Side-chain changes in a minibinder for a Ferruginibacter protein

A surface that mixes acidic side chains with aromatic and aliphatic ones poses an awkward chemical problem. Covering its nonpolar groups is favorable, but doing so can strip water from nearby carboxylates, which then need new partners. The site considered here, on an NAD(P)-binding domain-containing protein from Ferruginibacter sp., presented such a mixture to a 70-residue minibinder. All structures and changes in binding described below were predicted, not measured.

Target sequence: MLTKQTILVIGTGAAAKAMAAHLVNANFHVLVSDKDYDTALAMADDIKSTTKNCDVEAMHCHFDSAWEADIIILTVNLGDQKEVAKIIKDVITQKILISINDEKLTSACSHFAALQQLLPNTKIVHLLTDGEDNIPAVFESSSNGLMIFGNDDEAVETVSAMLEAANINFTKVADLSA

Starting binder sequence: SNSSSGNETEEERRHRLRDERRIPIAEEQLEQLQEQLKKMPPGSEQAEKYISRIESLKKSIRLGKERLNN

Backbone model:
């Protein structure tokens, strides 16, 4: 019998909805959290309306949901990602945090460094669209345009397996600091 | 005031069970970090990183246990 991982999606924009839908279709337990609970609930309900027996639940706050999760995915804009990181820092030690980043690779280093500084005890994995703003289309693409890298090789492999299970194509990228 | 578990909603029950699951997982991670720290030279940069992780994880466990007592 397979053990379900609990994956938290933070945010309720198009990227969050697309990620959550891919994950529920891959049989993960999905938590959704937003600044506004009613918005998170509406997104969870939309996903339930199109997926029978789907395992998605709206959460009341980021802190409590991050404690309950194995993997945390930040889908909000980059400034809000830093603010959420400060809120959840104390309950994500040794957990995997995924940052969805729509910057071009050549412009992304300051955000990578900022999250690492805010979260020194967290395994951070970056999903970079290299400037593409239509993130749901990147998740649906047959090309490997989504780039993945992180500060912990084992965490990158775990997230790679999650993306493969969710039918999201990607390319692994060498450490940018090299 | 705190309510008893007999007044617990189904939503509250699911959250409590997930909290109860997280604590043993975090405690096992803490034991593993402590065992690895014993193998490191005292005062090394690696040992200092593990001490930081250990203290941060202890805080997480304390916060999780406090949630279950409400």
């Amino acid at each position: 019998m397979l053990t379900k991982q609990t994956i938290l999606v933070i945010g309720t924009g198009a990227a969050a909805k697309a990620m959550a839908a891919h994950l529920v279709n891959a049989n993960f337990h999905v938590l959704v959290s937003d600044k506004d609970y009613d918005t998170a609930l509406a997104m969870a309900d939309d996903i339930k309306s199109t997926t029978k027996n789907c395992d998605v639940e709206a959460m009341h706050c980021h802190f409590d949901s991050a404690w309950e999760a194995d993997i945390i995915i930040l889908t909000v804009n980059l400034g809000d990602q830093k603010e959420v990181a400060k809120i959840i820092k104390d309950v994500i030690t040794q957990k995997i945090l995924i940052s969805i980043n729509d910057e071009k690779l050549t412009s992304a280093c300051s955000h990578f460094a900022a999250l690492q500084q805010l979260l020194p005890n967290t395994k951070i994995v970056h999903l970079l669209t290299d400037g593409e703003d239509n993130i749901p289309a990147v998740f649906e693409s047959s090309s490997n345009g989504l780039m993945i890298f992180g500060n912990d090789d084992e965490a990158v492999e775990t997230v790679s397996a999650m993306l493969e299970a969710a039918n999201i194509n990607f390319t692994k990228v060498a450490d940018l600091s090299a | 005031s705190n309510s008893s578990s007999g007044n617990e909603t189904e939503e509250e029950r699911r959250h409590r069970l997930r909290d109860e699951r997280r604590i043993p997982i975090a405690e096992e991670q803490l034991e593993q970090l402590q065992e690895q720290l014993k193998k490191m030279p005292p005062g090394s940069e690696q040992a200092e990183k593990y001490i930081s992780r250990i203290e941060s994880l202890k805080k997480s466990i304390r916060l999780g246990k406090e949630r279950l007592n409400n």

The starting design met the target with two helices. Helix 1 faced the target's Glu57, Trp67, Glu68 and Asp70, while helix 2 ran past the target's Asn121, Thr93 and Asp90 and also reached Trp67. Each variant carried one substitution, made in the running best and compared with it.

All told, the Leu63→Phe variant was predicted to bind the target more strongly. The leucine, in helix 2, had only grazed the target's Phe63, Asp90 and Val91. The new ring packed against the target's Phe63, Trp67 and Val91, suggesting that a larger, flatter side chain filled this nonpolar patch better. Elsewhere, binder Arg14 and Ser60 gained packing against target Glu57 and Trp67, respectively, while binder Lys59 lost its packing and salt bridge with target Asp90. The substitution was carried forward.

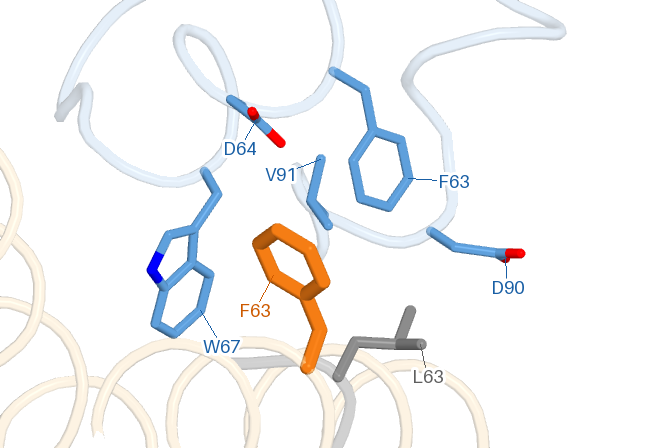
Leu63→Phe is shown with target Phe63, Asp64, Trp67, Asp90 and Val91, with the old side chain in gray, the new one in orange and target residues in blue. Each close-up shows one of several predicted models, with close polar atoms joined by dashes; the text goes by what most predictions agree on, which may be fewer bonds.

When it came to Leu57→Ala, predicted binding got worse. This helix 2 leucine had rested against target Thr93, which alanine could hardly reach. Threonine is polar but also offers a methyl group for packing, and the shorter side chain probably left that surface less well covered. Leucine stayed.

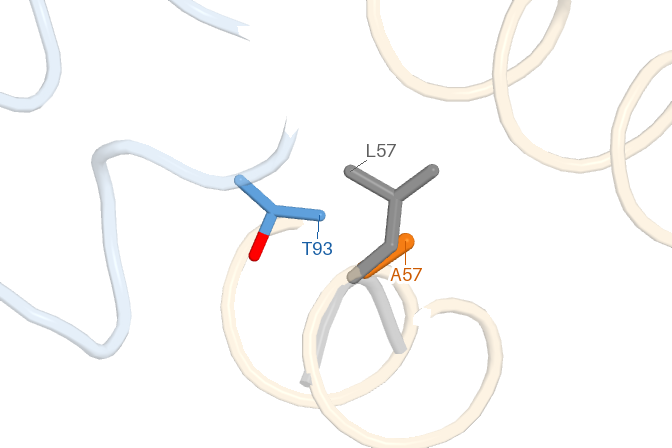
Leu57→Ala is shown beside target Thr93.

According to the prediction, Arg22→Gln made the binder better at holding the target. The arginine, in helix 1, had formed a salt bridge with target Asp70, but its positive charge also lay close to target Lys95. Glutamine kept the packing against target Trp67 and Glu68 and hydrogen-bonded to Asp70, Lys95 and the Glu68 backbone, although binder Arg21 lost its own bond to that backbone. A neutral amide both donates and accepts hydrogen bonds, which plausibly suited a spot between opposite charges. This variant became the running best.

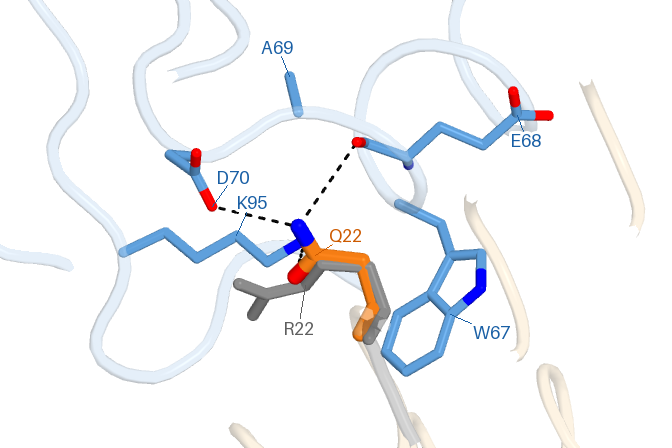
Arg22→Gln is shown with target Trp67, Glu68, Ala69, Asp70 and Lys95.

With Arg18→Trp, the modelled association with the target seemed to deteriorate. From helix 1, the arginine had packed against target Leu31 and Glu68 and formed salt bridges with Glu57 and Glu68. Tryptophan lay against target Thr6, His29 and Glu68 but had no charge to offer. Nearby contacts shifted too: binder Arg14 moved its packing from target Glu57 to Met59, binder His15 left Met59, and binder Glu11 lost its hydrogen bond to target His60. The new packing apparently could not repay the lost salt bridges, and arginine was retained.

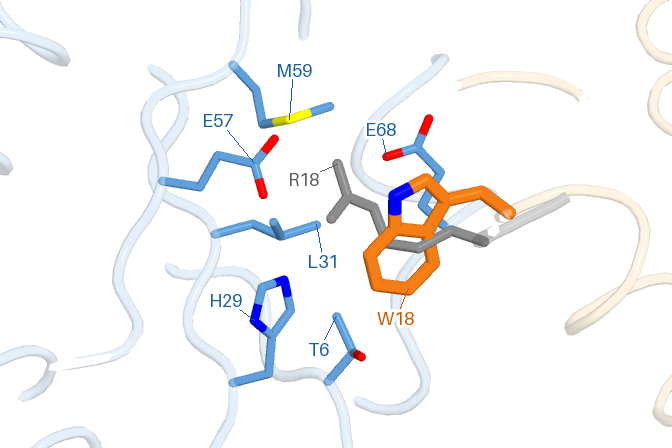
Arg18→Trp is shown with target Thr6, His29, Leu31, Glu57, Met59 and Glu68.

In comparison to the running best, the binder carrying Glu11→Ser showed essentially no change in predicted affinity. The glutamate, early in helix 1, had hydrogen-bonded to target His60, whereas serine made no lasting contact. That bond seemed to be worth little, as is common when water can satisfy both partners. The substitution was not kept.

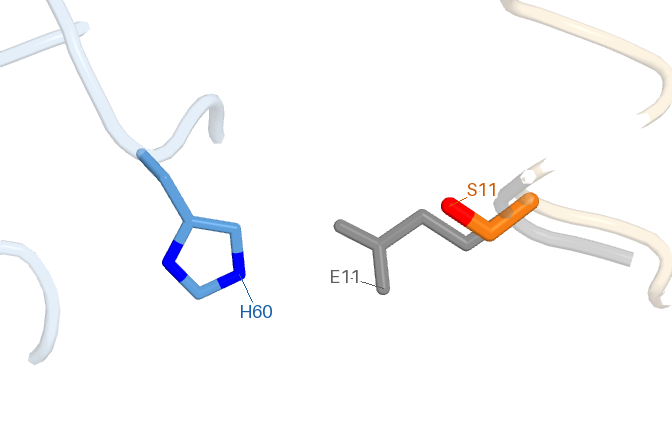
Glu11→Ser is shown beside target His60.

Evaluating Gly64→Ala computationally suggested far poorer binding. The glycine, in helix 2, had just brushed target Trp67, and with alanine the binder could no longer be placed reliably on the target. Alanine normally favors a helix more than glycine does, so a possible reading is that its methyl group disturbed the close approach to Trp67. Without a dependable structure, that remained an inference. Glycine stayed.

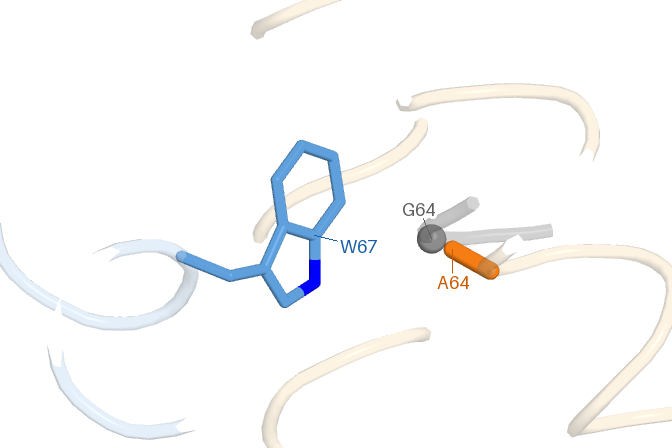
Gly64→Ala is shown beside target Trp67.

On balance, the Ala26→Ser variant was expected to bind the target about as well as before. The alanine, in helix 1, had no persistent target contact, and serine only skimmed target Trp67. The added hydroxyl found no hydrogen-bonding partner on the target and appeared to be merely tolerated. The running best was unchanged.

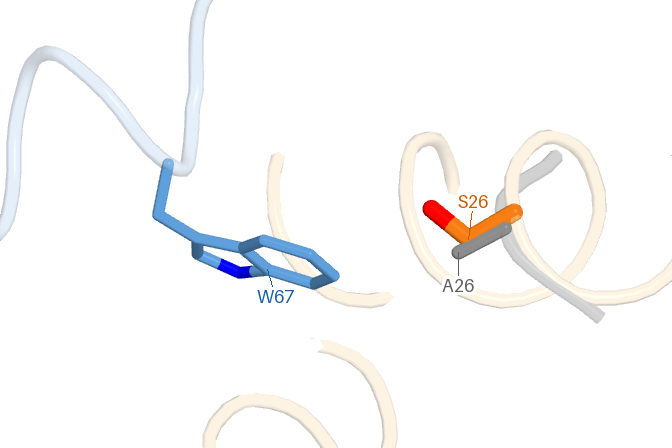
Ala26→Ser is shown beside target Trp67.

As for Glu11→Asp, computed binding stayed roughly where it was. The shorter acid gave up the hydrogen bond to target His60 and sat near the like charge of target Glu57. Neither change seemed costly, in agreement with the serine result at this helix 1 position. Glutamate remained in place.

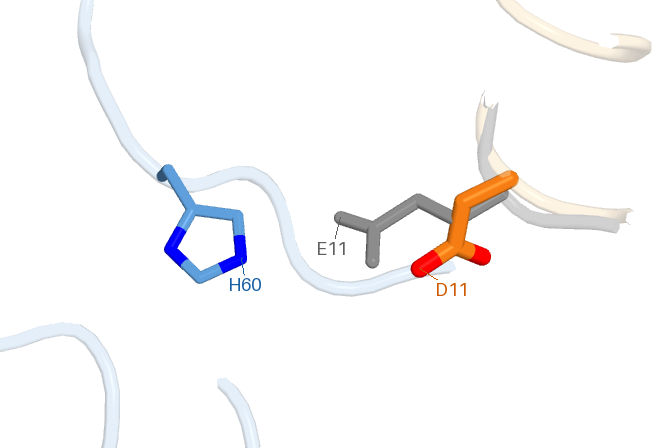
Glu11→Asp is shown beside target His60.

The prediction was that Ser60→Phe made the binder much worse at holding the target. This helix 2 serine had packed against target Trp67 and hydrogen-bonded to the backbone of target Asp90. The variant yielded no trustworthy bound arrangement. Phenylalanine removed the hydroxyl and added a bulky ring where the chains lay close, and either change could have been responsible. Serine was retained.

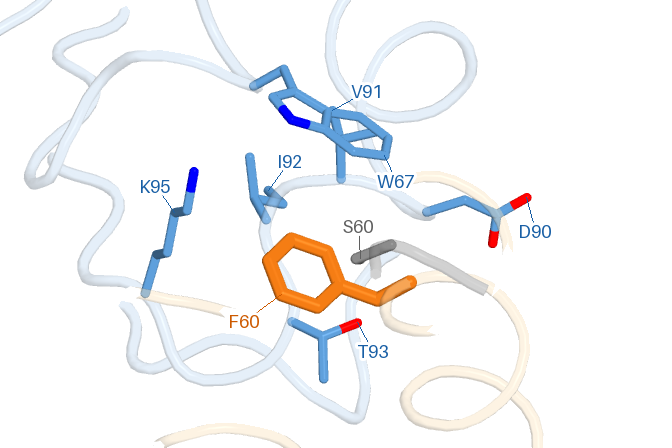
Ser60→Phe is shown with target Trp67, Asp90, Val91, Ile92, Thr93 and Lys95.

With Arg18→His, the predicted association deteriorated sharply. Arginine had reached from helix 1 to target Leu31, Glu57 and Glu68, but with histidine the binder's position on the target became uncertain. Histidine is shorter and mostly uncharged at neutral pH. Taken with the tryptophan variant, this suggested that the target's glutamates called for a long, positively charged partner. Arginine again stayed.

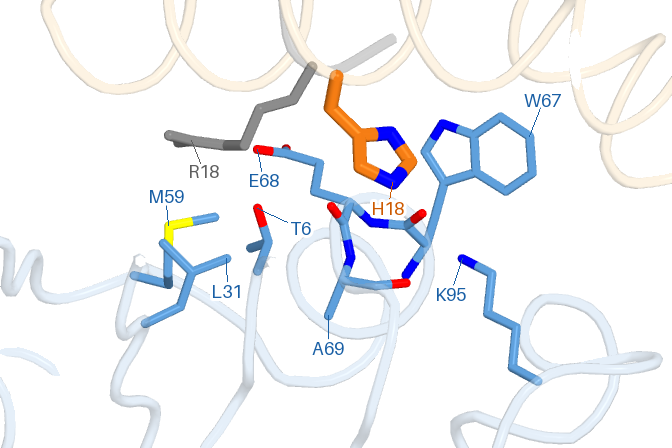
Arg18→His is shown with the variant laid onto the earlier design's pose, among target Thr6, Leu31, Met59, Trp67, Glu68, Ala69 and Lys95.

Compared with the running best, the binder carrying Arg21→Gln showed a large loss of predicted affinity. The arginine, in helix 1, had formed a salt bridge with target Asp70, while glutamine held no stable contact. Among other shifts, binder Arg18 moved its packing from target Leu31 to Thr6, and target Glu57 lost packing from binder Arg14 but gained a hydrogen bond from binder His15. The same exchange had helped at binder position 22, but with that neighbor now neutral, Asp70 may have depended on Arg21 for a countercharge. The substitution was discarded.

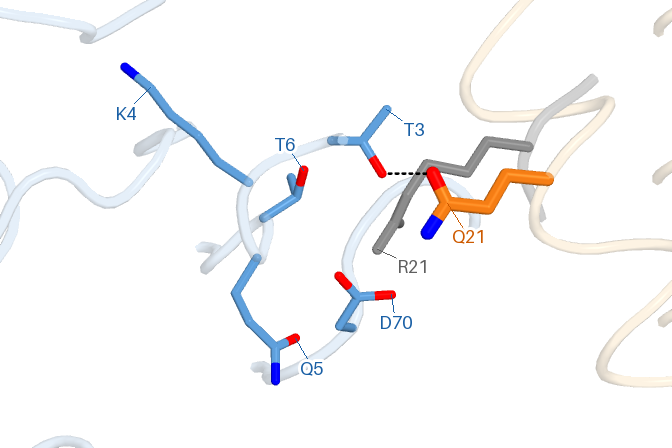
Arg21→Gln is shown with target Thr3, Lys4, Gln5, Thr6 and Asp70.

Modelling Gly64→Met suggested much poorer binding. Where glycine had allowed helix 2 to pass lightly by target Trp67, methionine left no credible bound structure to inspect. A long, flexible side chain thus did no more for this position than alanine had, consistent with there being little room in the existing arrangement. Glycine was kept.

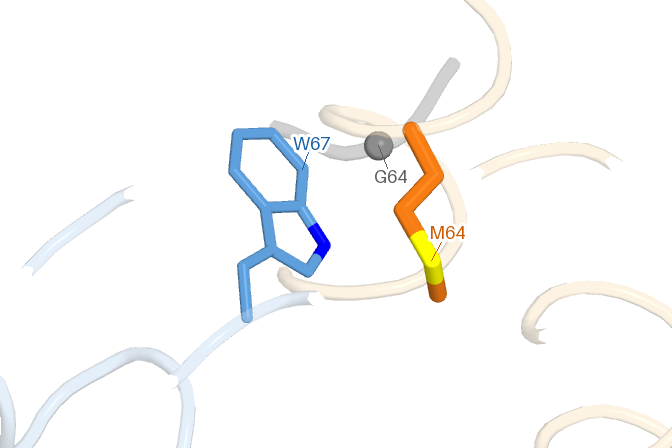
Gly64→Met is shown beside target Trp67.

Overall, the Asp19→Lys variant was computed to bind the target more strongly. The aspartate, in helix 1, had hydrogen-bonded to target Trp67 but placed a negative charge beside target Glu68. Lysine formed a salt bridge with Glu68, packed along target Asp64, Trp67 and Glu68, and hydrogen-bonded to Trp67 through its own backbone. Turning repulsion into attraction was the likeliest explanation. In addition, binder Lys59 regained its packing and salt bridge with target Asp90, while binder Ile23 lost its packing against Trp67. This variant became the running best.

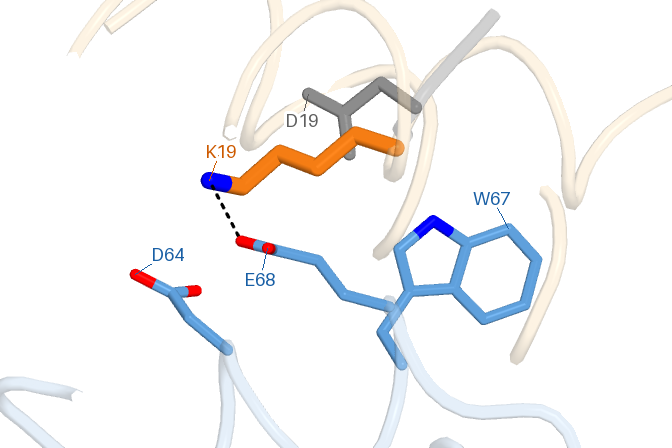
Asp19→Lys is shown with target Asp64, Trp67 and Glu68.

When it came to Gly64→Trp, modelled binding got worse. In place of glycine's faint contact from helix 2, tryptophan packed against target Trp67 and Val91 and hydrogen-bonded to the backbone of target Asp90. Binder Gln29 and Ser56 also gained hydrogen bonds to the target. However, binder Lys19 switched its salt bridge from target Glu68 to Asp64 and lost its backbone bond to Trp67, and binder Gln22 stopped packing against Glu68. The ring seemed to fit only by rearranging the interface, with its own contacts perhaps offsetting part of the cost. It was not carried forward.

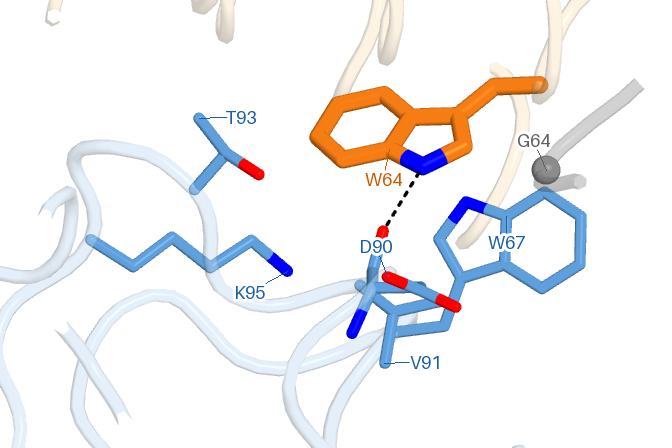
Gly64→Trp is shown with target Trp67, Asp90, Val91, Thr93 and Lys95.

According to the prediction, Ser52→Gln left the binder about equally good at holding the target. The serine, in helix 2, had hydrogen-bonded to target Asn121, which the longer glutamine met only glancingly. As at binder position 11, a polar contact toward one end of the interface appeared dispensable. Serine stayed.

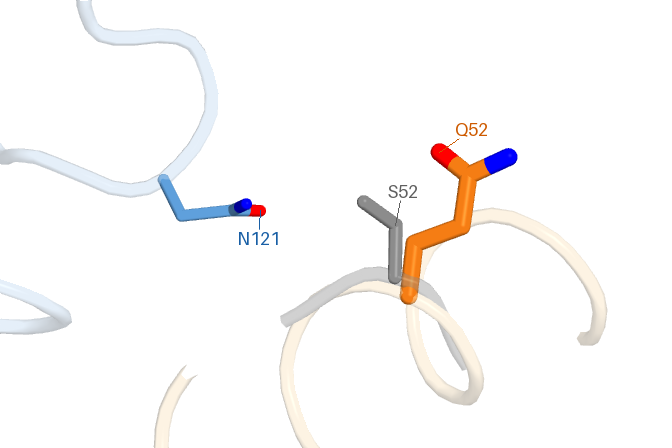
Ser52→Gln is shown beside target Asn121.

The best design overall combined Leu63→Phe, Arg22→Gln and Asp19→Lys. It was predicted to bind far better than the starting design, and its interface was modelled with confidence.

Final binder sequence: SNSSSGNETEEERRHRLRKERQIPIAEEQLEQLQEQLKKMPPGSEQAEKYISRIESLKKSIRFGKERLNN

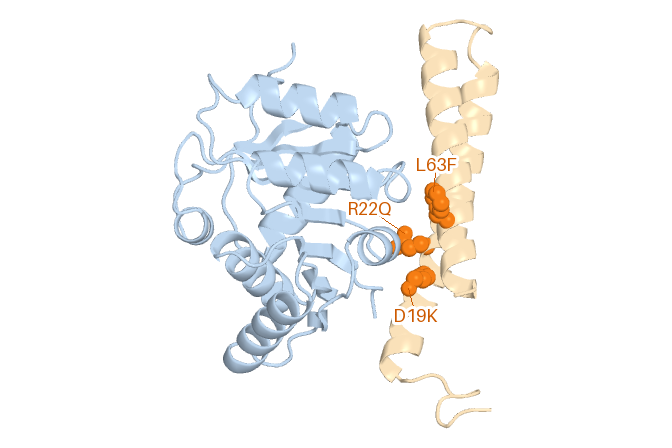
The whole final complex is shown with the target in pale blue, the binder in pale orange and the side chains that differ from the start as orange spheres.

On binder helix 1, the predictions favored long, positive side chains facing the target's acids: Arg18 toward Glu57 and Glu68, Lys19 toward Glu68, and Arg21 toward Asp70. At binder position 22, where target Lys95 lay close by, they preferred a neutral amide. On helix 2, they favored an aromatic ring at position 63 against target Phe63 and Val91, leucine's nonpolar reach at 57 against target Thr93, a small hydrogen-bonding serine at 60, and glycine at 64. Binder positions 11, 26 and 52 were indifferent to the few changes tried. The changes to avoid, by these predictions, were replacing the arginines at 18 or 21 with uncharged residues, leaving an acid at 19, shortening the side chain at 57, and adding bulk at 60 or 64, where helix 2 passed close to the target.